Side-chain changes in an antibody Fv designed against a DUF433 protein

The most distinctive residue at this site is a tyrosine on a target loop, which the starting antibody model surrounded with side chains from both of its chains. The target is a bacterial DUF433 domain-containing protein. Nothing here was measured: the structures were predicted, and each outcome came from comparing one computed interface with another.

Target sequence: MLGFDRITFDPRIMAGQACIRGMRVPVSLILNLVANGKTVAEIIEDYPYLEPEDIQQSLMYAAWLAREQVYPIVGEKAG

Starting Fv: VH: QITLKESGPTLVKPTQTLTLTCTVSGFSVKDNIIHWIRQPPGKALEWLGVIFRDDRKRYNAAFMSRLTITKDNSKNQVVLTMNNMDPVDTATYYCARFNLPLNAFDYWGQGTLVTVSS VL: DIQMTQSPSSLSASVGDRVTITCKASQDIDDYLAWYQQKPGKAPKLLIYDADTRYTGVPDRFSGSGYGTDFTFTISSLQPEDIATYFCQQDDKLPFTFGQGTKLEIK

Backbone model:
């Protein structure tokens, strides 16, 4: 389900990592800042081009990825 | 066609307030980030401040007490107000769009020279 | 604030010459550096972003390199229309700061 309009994947930006709105700000950076106890306000102070919804979508995207999923390996079917 | 154009007075007396308007065409100020930058004659560019999409503002500390940036999304305009002008504030004033994917200013206004003298 | 120190301040070269301009940051800015061309009486134009990437429509004689604190801008074969002032800008942290510029003249 696509609902992450602030998360972009561009092979020319950080090797196609999930990033925020085409910026060289990977979702993983935002997740690490939150995990290390930074508040939304503190993150935006340090990265002023970020918006609160960028942080919310990063967390929701991570929650989406953490759900158990079966991905095909070459020659296998998804389950 | 993307354009930015600065308008306002070209001559200001010391202690007066300068108000400059950046009128934008070809993109919306609602969805973009506009900075104000000035260039004193023969000198380096100086960053003044920025207004973000969500109306948050950041100002250069050297000017912060005198500087206000606002925008009007319906008119597609960004306004710079600078109080207590001094002859050292004589400069060409630019508005510019910061392109986040590029991390650079991709479009600049033509600039307007503001002279501050008695 | 991050200081940007640019050299040389001015430079005179012949058509066809290779021109090199350097820019040093007072602290590590990764590759958050842009190069601009400014002709007399005109607004700056973006040439290079992310230290080494040419902006759309910029001729391939213009190039940039560097990472961290030391950056280089090169014109591989100088053309008459390249008379301008060139300057770097860091976009790592606000306030954004600019090099003082290099005025390029043709002999």
């Amino acid at each position: 389900m696509l609902g992450f309009d602030r998360i972009t994947f561009d092979p020319r930006i950080m090797a196609g990592q999930a990033c925020i709105r085409g910026m060289r700000v990977p979702v993983s950076l935002i997740l690490n800042l939150v995990a290390n106890g930074k508040t939304v306000a503190e993150i935006i102070e340090d990265y002023p081009y970020l918006e609160p919804e960028d942080i919310q979508q990063s967390l929701m995207y991570a929650a989406w990825l953490a759900r158990e999923q079966v991905y095909p390996i070459v020659g296998e079917k998804a389950g | 066609q993307i354009t930015l154009k600065e308008s306002g007075p070209t001559l200001v007396k010391p202690t007066q307030t300068l108000t400059l308007t950046c009128t934008v065409s070809g993109f919306s100020v609602k969805d973009n980030i506009i900075h104000w930058i000035r260039q004193p004659p023969g000198k380096a560019l100086e960053w003044l401040g920025v207004i973000f999409r969500d109306d948050r503002k950041r100002y250069n500390a050297a000017f912060m007490s005198r500087l206000t940036i606002t925008k009007d999304n319906s008119k597609n305009q960004v306004v710079l107000t600078m109080n207590n002008m001094d002859p050292v504030d004589t400069a060409t004033y630019y508005c510019a769009r910061f392109n986040l994917p590029l991390n650079a200013f991709d479009y600049w206004g033509q600039g307007t020279l503001v002279t501050v003298s008695s | 604030d991050i200081q940007m120190t640019q050299s040389p301040s001015s430079l005179s070269a012949s058509v066809g010459d290779r021109v090199t301009i350097t820019c040093k940051a007072s602290q590590d800015i990764d590759d958050y550096l842009a190069w601009y061309q400014q002709k007399p009486g005109k607004a700056p134009k973006l040439l290079i972003y992310d230290a080494d990437t040419r902006y759309t429509g910029v001729p391939d004689r213009f190039s940039g390199s560097g990472y961290g604190t030391d950056f280089t801008f090169t014109i591989s074969s100088l053309q008459p229309e390249d008379i301008a002032t060139y300057f770097c800008q860091q976009d790592d942290k606000l306030p954004f700061t600019f090099g003082q510029g290099t005025k390029l003249e043709i002999k």

HC and LC mark residues of the antibody's heavy and light chains, and residues without either label belong to the target. Numbering runs sequentially along each chain, without an antibody scheme.

In the starting model, the target's Tyr49 lay against HC Ile33, HC Phe52, HC Phe98, HC Leu100 and LC Phe96, and hydrogen bonded to HC His35. Arginines in CDR-H2 reached Glu45, Glu51 and the backbone around the tyrosine, while LC Asp31, LC Tyr32 and LC Asp50 gathered around Arg24. Each variant was built on, and compared with, the best design so far, called the baseline.

The first variant combined HC I33M with LC D31Y, and honestly, it looked like a step backward in the prediction. HC Ile33 in CDR-H1 had rested against Tyr49, and LC Asp31 in CDR-L1 had formed a salt bridge with Arg24. The variant could not be placed reliably on the target, so its contacts are unknown. A longer methionine may have crowded Tyr49, or the lost negative charge may have mattered.

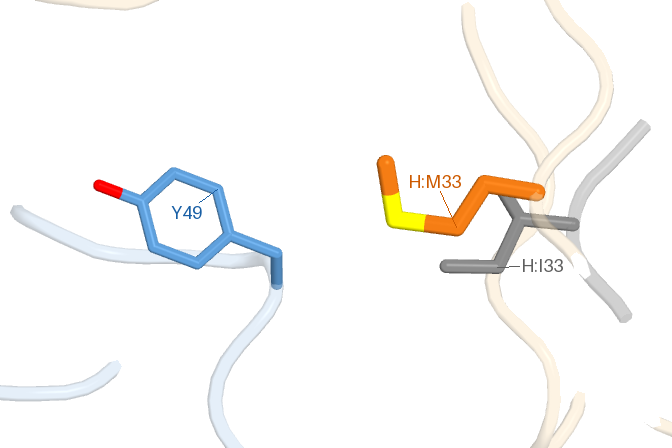
HC I33M beside Tyr49, with the old side chain in gray, the new one in orange and the target residue in blue. Dashes in these pictures mark polar contacts in a single prediction; a bond that most other predictions lack is treated as absent in the text.

The interaction made by the HC R53F variant lost predicted strength against the baseline. HC Arg53 in CDR-H2 had occupied a mixed environment, paired with Glu51 but close to the like charges of Arg6 and Arg21. No dependable binding geometry emerged with phenylalanine. A rigid, nonpolar ring plausibly suits such a spot poorly, since it displaces water from charged groups without replacing their hydrogen bonds.

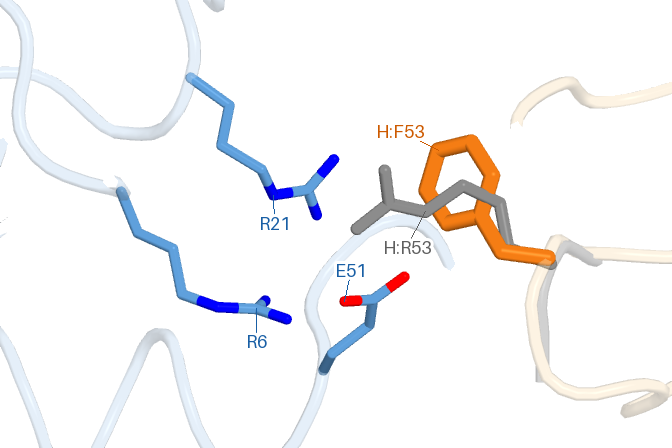
HC R53F laid onto the earlier design's pose, with Arg6, Arg21 and Glu51.

The model suggested that HC P101A with LC Y32D did not appreciably affect recognition of the target, so the baseline stayed. HC Pro101 in CDR-H3 had sat against Gly22, whereas alanine only grazed Gly22 and Ile13. LC Tyr32 had leaned on Arg24, and the aspartate found no consistent partner despite its complementary charge. Neither original contact seemed essential, although opposing effects could have cancelled.

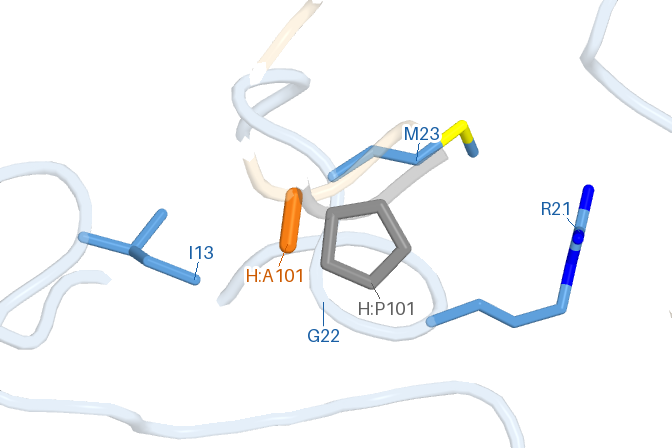
HC P101A with Ile13, Arg21, Gly22 and Met23.

What HC R56W with HC P101W did, basically, was reduce predicted binding. HC Arg56 in CDR-H2 had hydrogen bonded to the backbone of Pro48 and Leu50, a job that suits a flexible side chain tipped with donors. The variant's placement was too uncertain to read. Tryptophan probably could not reproduce those bonds, and the other tryptophan may have been too large beside Gly22, but their effects cannot be separated.

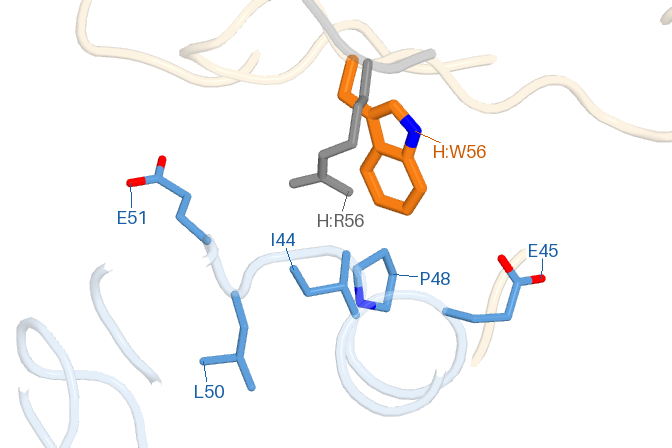
HC R56W laid onto the earlier design's pose, with Ile44, Glu45, Pro48, Leu50 and Glu51.

Relative to the baseline, HC D54Y made the modelled interaction weaker. HC Asp54 in CDR-H2 had only brushed Glu51, and the tyrosine variant gave no trustworthy complex, so the contacts do not explain the loss. One possibility is that this part of the loop needs a small polar residue to hold its shape.

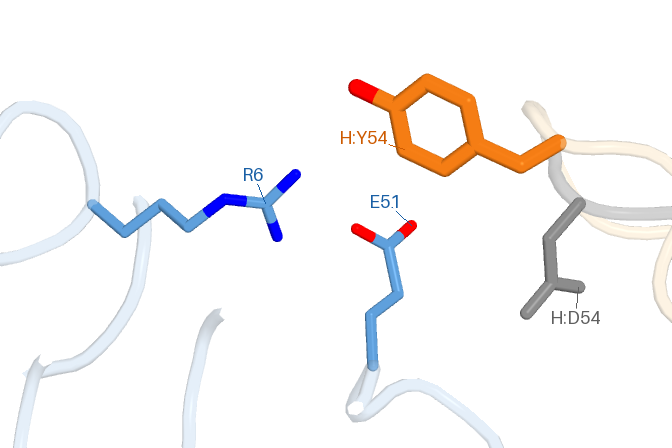
HC D54Y with Arg6 and Glu51.

HC F52Y paired with LC Y32M frankly looked like a setback in the model. HC Phe52 in CDR-H2 had covered Pro48 and Tyr49, and LC Tyr32 had lain against Arg24. The new contacts could not be assigned with confidence. Since LC Tyr32 had already been replaced without evident cost, suspicion falls on the hydroxyl added to a snug nonpolar contact, though this pair did not isolate it.

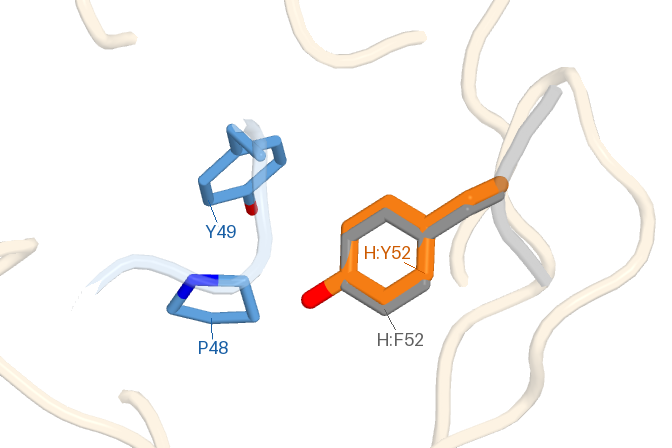
HC F52Y laid onto the earlier design's pose, with Pro48 and Tyr49.

The interaction made by the HC N103D variant kept about the predicted strength of the baseline, and the change was not carried forward. HC Asn103 in CDR-H3 was at the edge of Arg24's reach, and so was the similarly sized aspartate. Putting an acid near an arginine did not produce a salt bridge, presumably because the distance or angle was unsuitable.

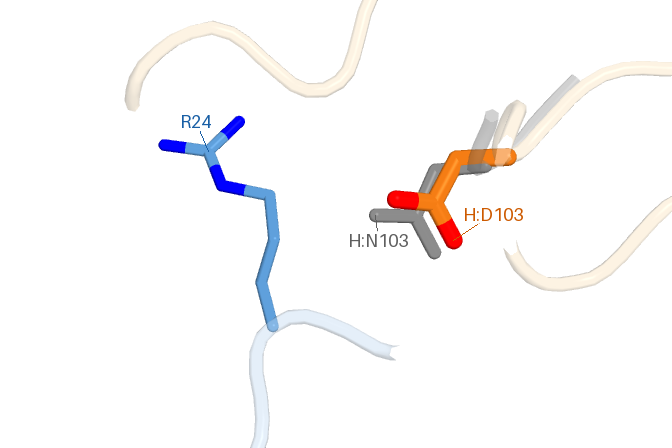
HC N103D with Arg24.

The model suggested that HC I33V with LC D91S enhanced recognition of the target, and this variant became the baseline. Valine lay against Tyr49 just as isoleucine had, while LC position 91 in CDR-L3 had no lasting target contact as either aspartate or serine. The contacts therefore leave the gain unexplained. Valine keeps the branched shape with one carbon fewer and may have fitted more easily, or removing the acid may have settled the neighbouring loops. Neither change can take the credit alone.

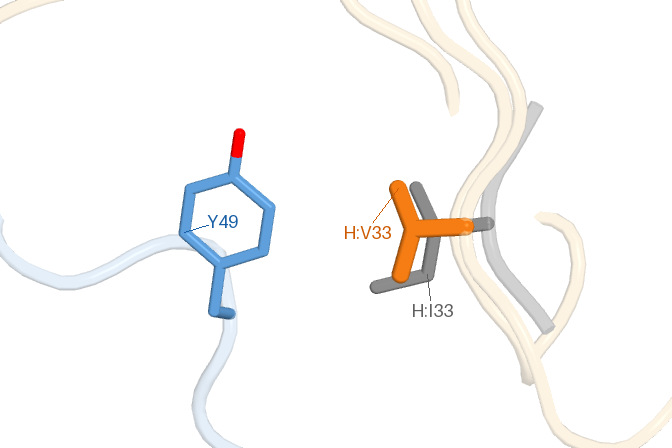
HC I33V with Tyr49.

What HC N103W with LC D31Y did was cut predicted binding sharply. The baseline had a glancing contact from HC Asn103 to Arg24 and a salt bridge from LC Asp31 to the same residue, while the variant had no credible docked arrangement. Large rings may have crowded the arginine just as it lost a charged partner. Both variants containing LC D31Y fared poorly, which suggests the aspartate is useful, but each carried another change.

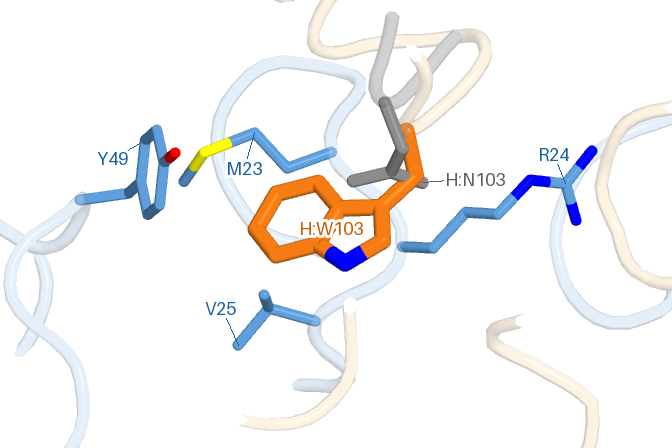
HC N103W with Met23, Arg24, Val25 and Tyr49.

Compared with the baseline, HC D54L with HC P101G made the computed interaction much weaker. HC Asp54 had skimmed Glu51 and HC Pro101 had rested on Gly22, and the model could not settle on a position for the variant. Swapping proline for glycine may have loosened CDR-H3. Leucine, like tyrosine earlier, also put a larger and more hydrophobic group at HC position 54, so either loop could have been responsible.

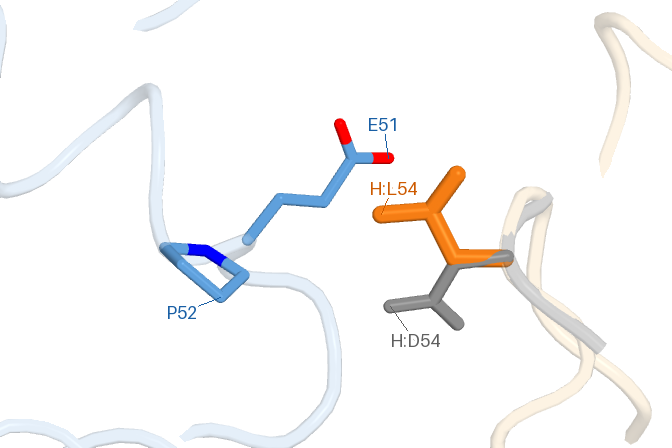
HC D54L with Glu51 and Pro52.

Honestly, the LC F96H variant looked like a large improvement in the prediction, and it became the baseline, with HC I33V and LC D91S retained. LC Phe96 in CDR-L3 had offered Tyr49 only a nonpolar surface. Histidine formed a hydrogen bond to it, and HC His35 now pressed against the tyrosine as well as keeping its own hydrogen bond.

This was a single change, so the gain belongs to it. The likely reason is that tyrosine has a hydrophobic ring and a polar tip. Enclosing the ring is favorable, but taking the hydroxyl out of water carries a cost unless the pocket supplies partners. Histidine can be such a partner while remaining flat and aromatic, and its smaller ring may have let Tyr49 sit more closely.

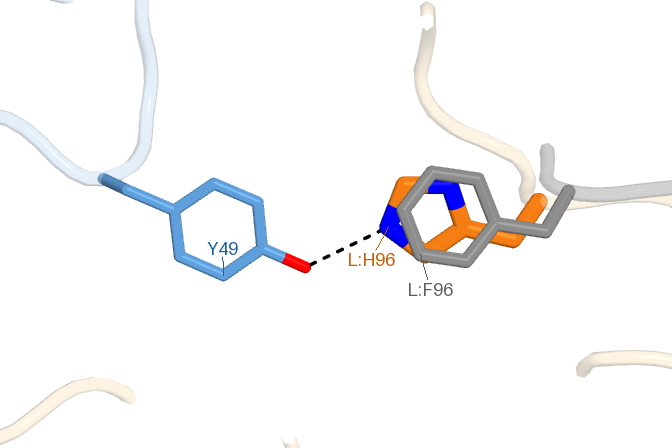
LC F96H with Tyr49.

The interaction made by the LC D50Y variant held roughly the predicted strength of this baseline, which stayed in place. LC Asp50 in CDR-L2 had made a salt bridge with Arg24. Tyrosine lay against the arginine instead, and LC Tyr32 lost its own contact there. Aromatic rings pair well with arginine's flat charged group, so the new contact may have offset what was given up.

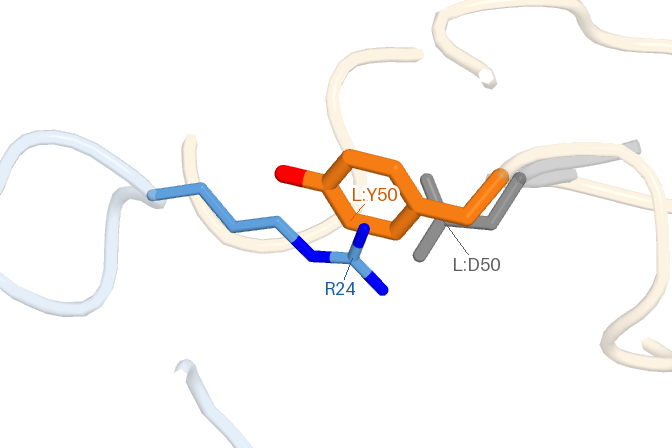
LC D50Y with Arg24.

The model suggested that HC R53N with HC P101T left recognition about the same, and neither change was kept. HC Arg53 had been paired with Glu51 and lodged against Arg21, whereas asparagine scarcely reached either. Threonine replaced proline's contact on Gly22 with a hydrogen bond to its backbone, and HC Asp54 came to rest against Glu51. The salt bridge was thus dispensable in this setting, perhaps because the new contacts and less repulsion from Arg6 and Arg21 compensated. That also suggests the earlier phenylalanine's problem went beyond a missing charge.

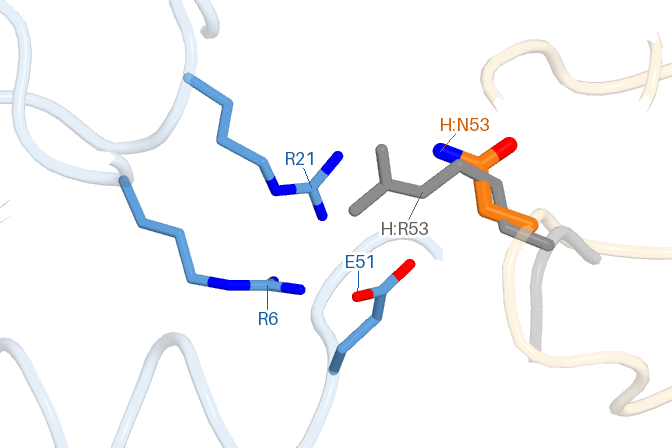
HC R53N with Arg6, Arg21 and Glu51.

What LC D50N did, basically, was leave predicted binding as it was, so the aspartate stayed. Asparagine traded the salt bridge to Arg24 for a hydrogen bond and close contact, while elsewhere HC Arg56 lost a contact it had been making with Ile44. Taken with the tyrosine result, this implies that LC position 50 can engage Arg24 without a negative charge.

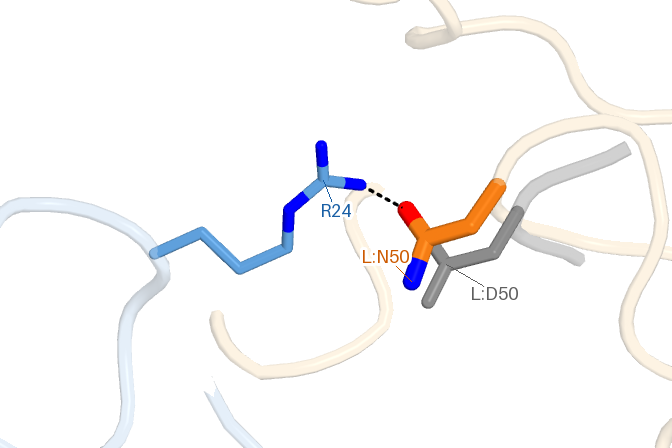
LC D50N with Arg24.

Relative to the baseline, HC F52W with LC Y32S made the predicted interaction far weaker. The original rings had met Pro48 and Tyr49 on the HC side and Arg24 on the LC side, and no reliable structure showed what their replacements did. Tryptophan may have been too broad for the space over Pro48 and Tyr49, although a contribution from the serine cannot be excluded.

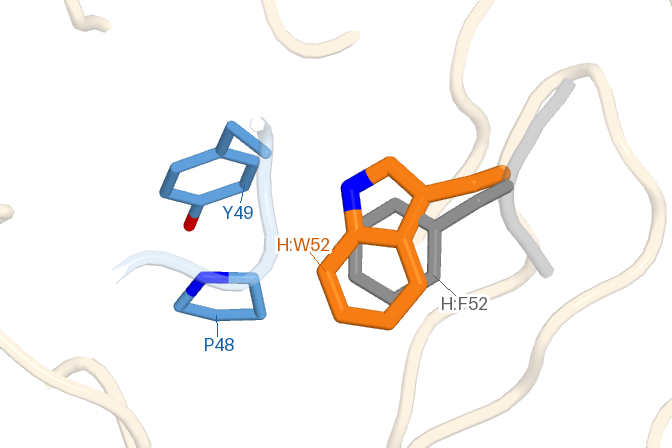
HC F52W with Pro48 and Tyr49.

HC F52Y together with HC L100N looked, in the model, like a long step backward. The new tyrosine still covered Pro48 and Tyr49. However, HC Leu100 in CDR-H3 had spanned Met23 and Tyr49, and asparagine reached only Met23. Tyr49 also lost its contact with HC Val33, along with both the hydrogen bond and the packing from HC His35. The pocket appeared to loosen well beyond the changed positions, whether from the extra hydroxyl, the loss of a hydrophobic wall, or both.

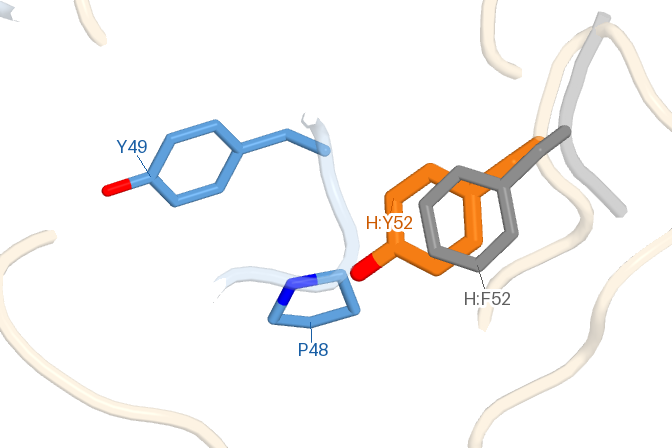
HC F52Y with Pro48 and Tyr49.

The interaction made by the variant with HC H35V and LC D50Q lost a great deal of predicted strength against the baseline. HC His35 in CDR-H1 had both touched and hydrogen bonded to Tyr49, but the short, nonpolar valine made no persistent target contact. Glutamine lay against Arg24 without the salt bridge, and the contacts from HC Arg56 to Ile44 and from LC Tyr32 to Arg24 disappeared. Because other replacements of LC Asp50 had been tolerated, the missing histidine is the likelier cause, though glutamine was never tried alone.

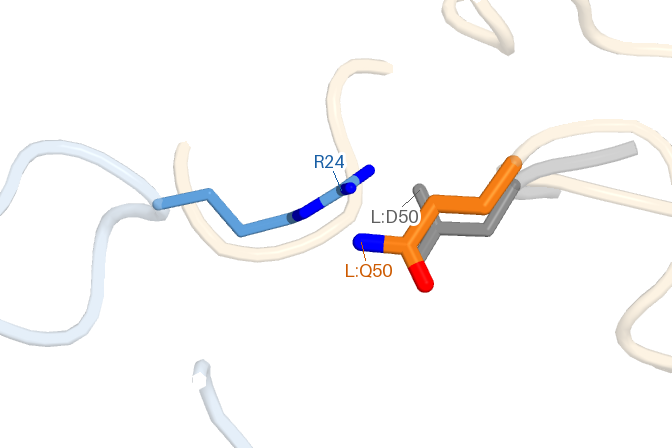
LC D50Q with Arg24.

The model suggested that HC F52I hindered recognition of the target. Isoleucine still touched Pro48 and Tyr49, and HC Arg53 and HC Asp54 even gained packing against Glu51, so the contacts alone do not account for the loss. A branched aliphatic side chain probably matches the proline and tyrosine rings less well than the flat face of phenylalanine does.

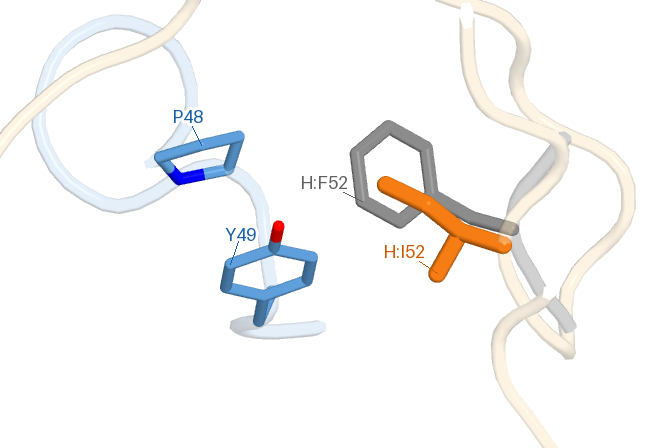
HC F52I with Pro48 and Tyr49.

The best design overall carried HC I33V, LC D91S and LC F96H. It ranked far above the start in predicted binding, and its interface was modelled with confidence.

Final Fv: VH: QITLKESGPTLVKPTQTLTLTCTVSGFSVKDNVIHWIRQPPGKALEWLGVIFRDDRKRYNAAFMSRLTITKDNSKNQVVLTMNNMDPVDTATYYCARFNLPLNAFDYWGQGTLVTVSS VL: DIQMTQSPSSLSASVGDRVTITCKASQDIDDYLAWYQQKPGKAPKLLIYDADTRYTGVPDRFSGSGYGTDFTFTISSLQPEDIATYFCQQSDKLPHTFGQGTKLEIK

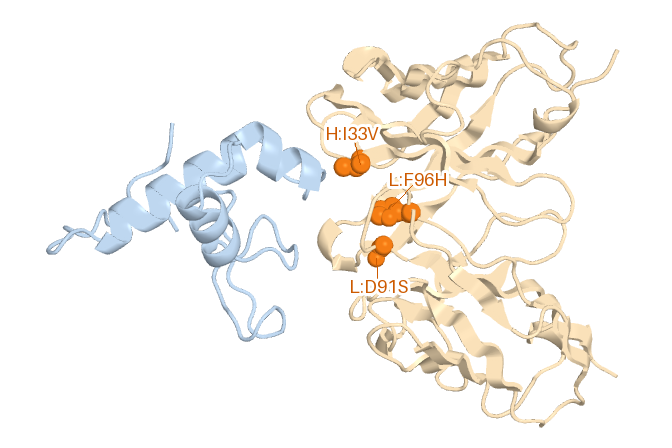
The whole final complex, with the target in pale blue, the Fv in pale orange and the side chains that differ from the start as orange spheres.

What the predictions favor against this target is, above all, a pocket that suits both the ring and the hydroxyl of Tyr49. That means hydrophobic walls from HC Val33, HC Phe52, HC Phe98 and HC Leu100, with HC His35 and LC His96 as hydrogen bond partners. Phenylalanine was preferred to isoleucine at HC position 52, and every variant with tyrosine or tryptophan there ranked lower, though always alongside another change. Next to the pocket, the best model had LC Leu94 against Pro48, HC Arg56 bonded to the backbone of Pro48 and Leu50, and HC Arg58 paired with Glu45. HC Arg58, HC Phe98 and LC Leu94 were never varied, so their roles rest on the structures alone.

The predictions allow more freedom around Arg24 and Gly22. LC Asp31 seems worth keeping, but LC position 50 accepted aspartate, asparagine or tyrosine, and HC position 101 accepted alanine or threonine in paired changes. Near Glu51, they favor polar side chains at HC positions 53 and 54. The things to avoid are bulky hydrophobic groups along that charged rim, probably tryptophan or glycine at HC position 101, and any change that takes a wall or a hydrogen bond partner away from Tyr49.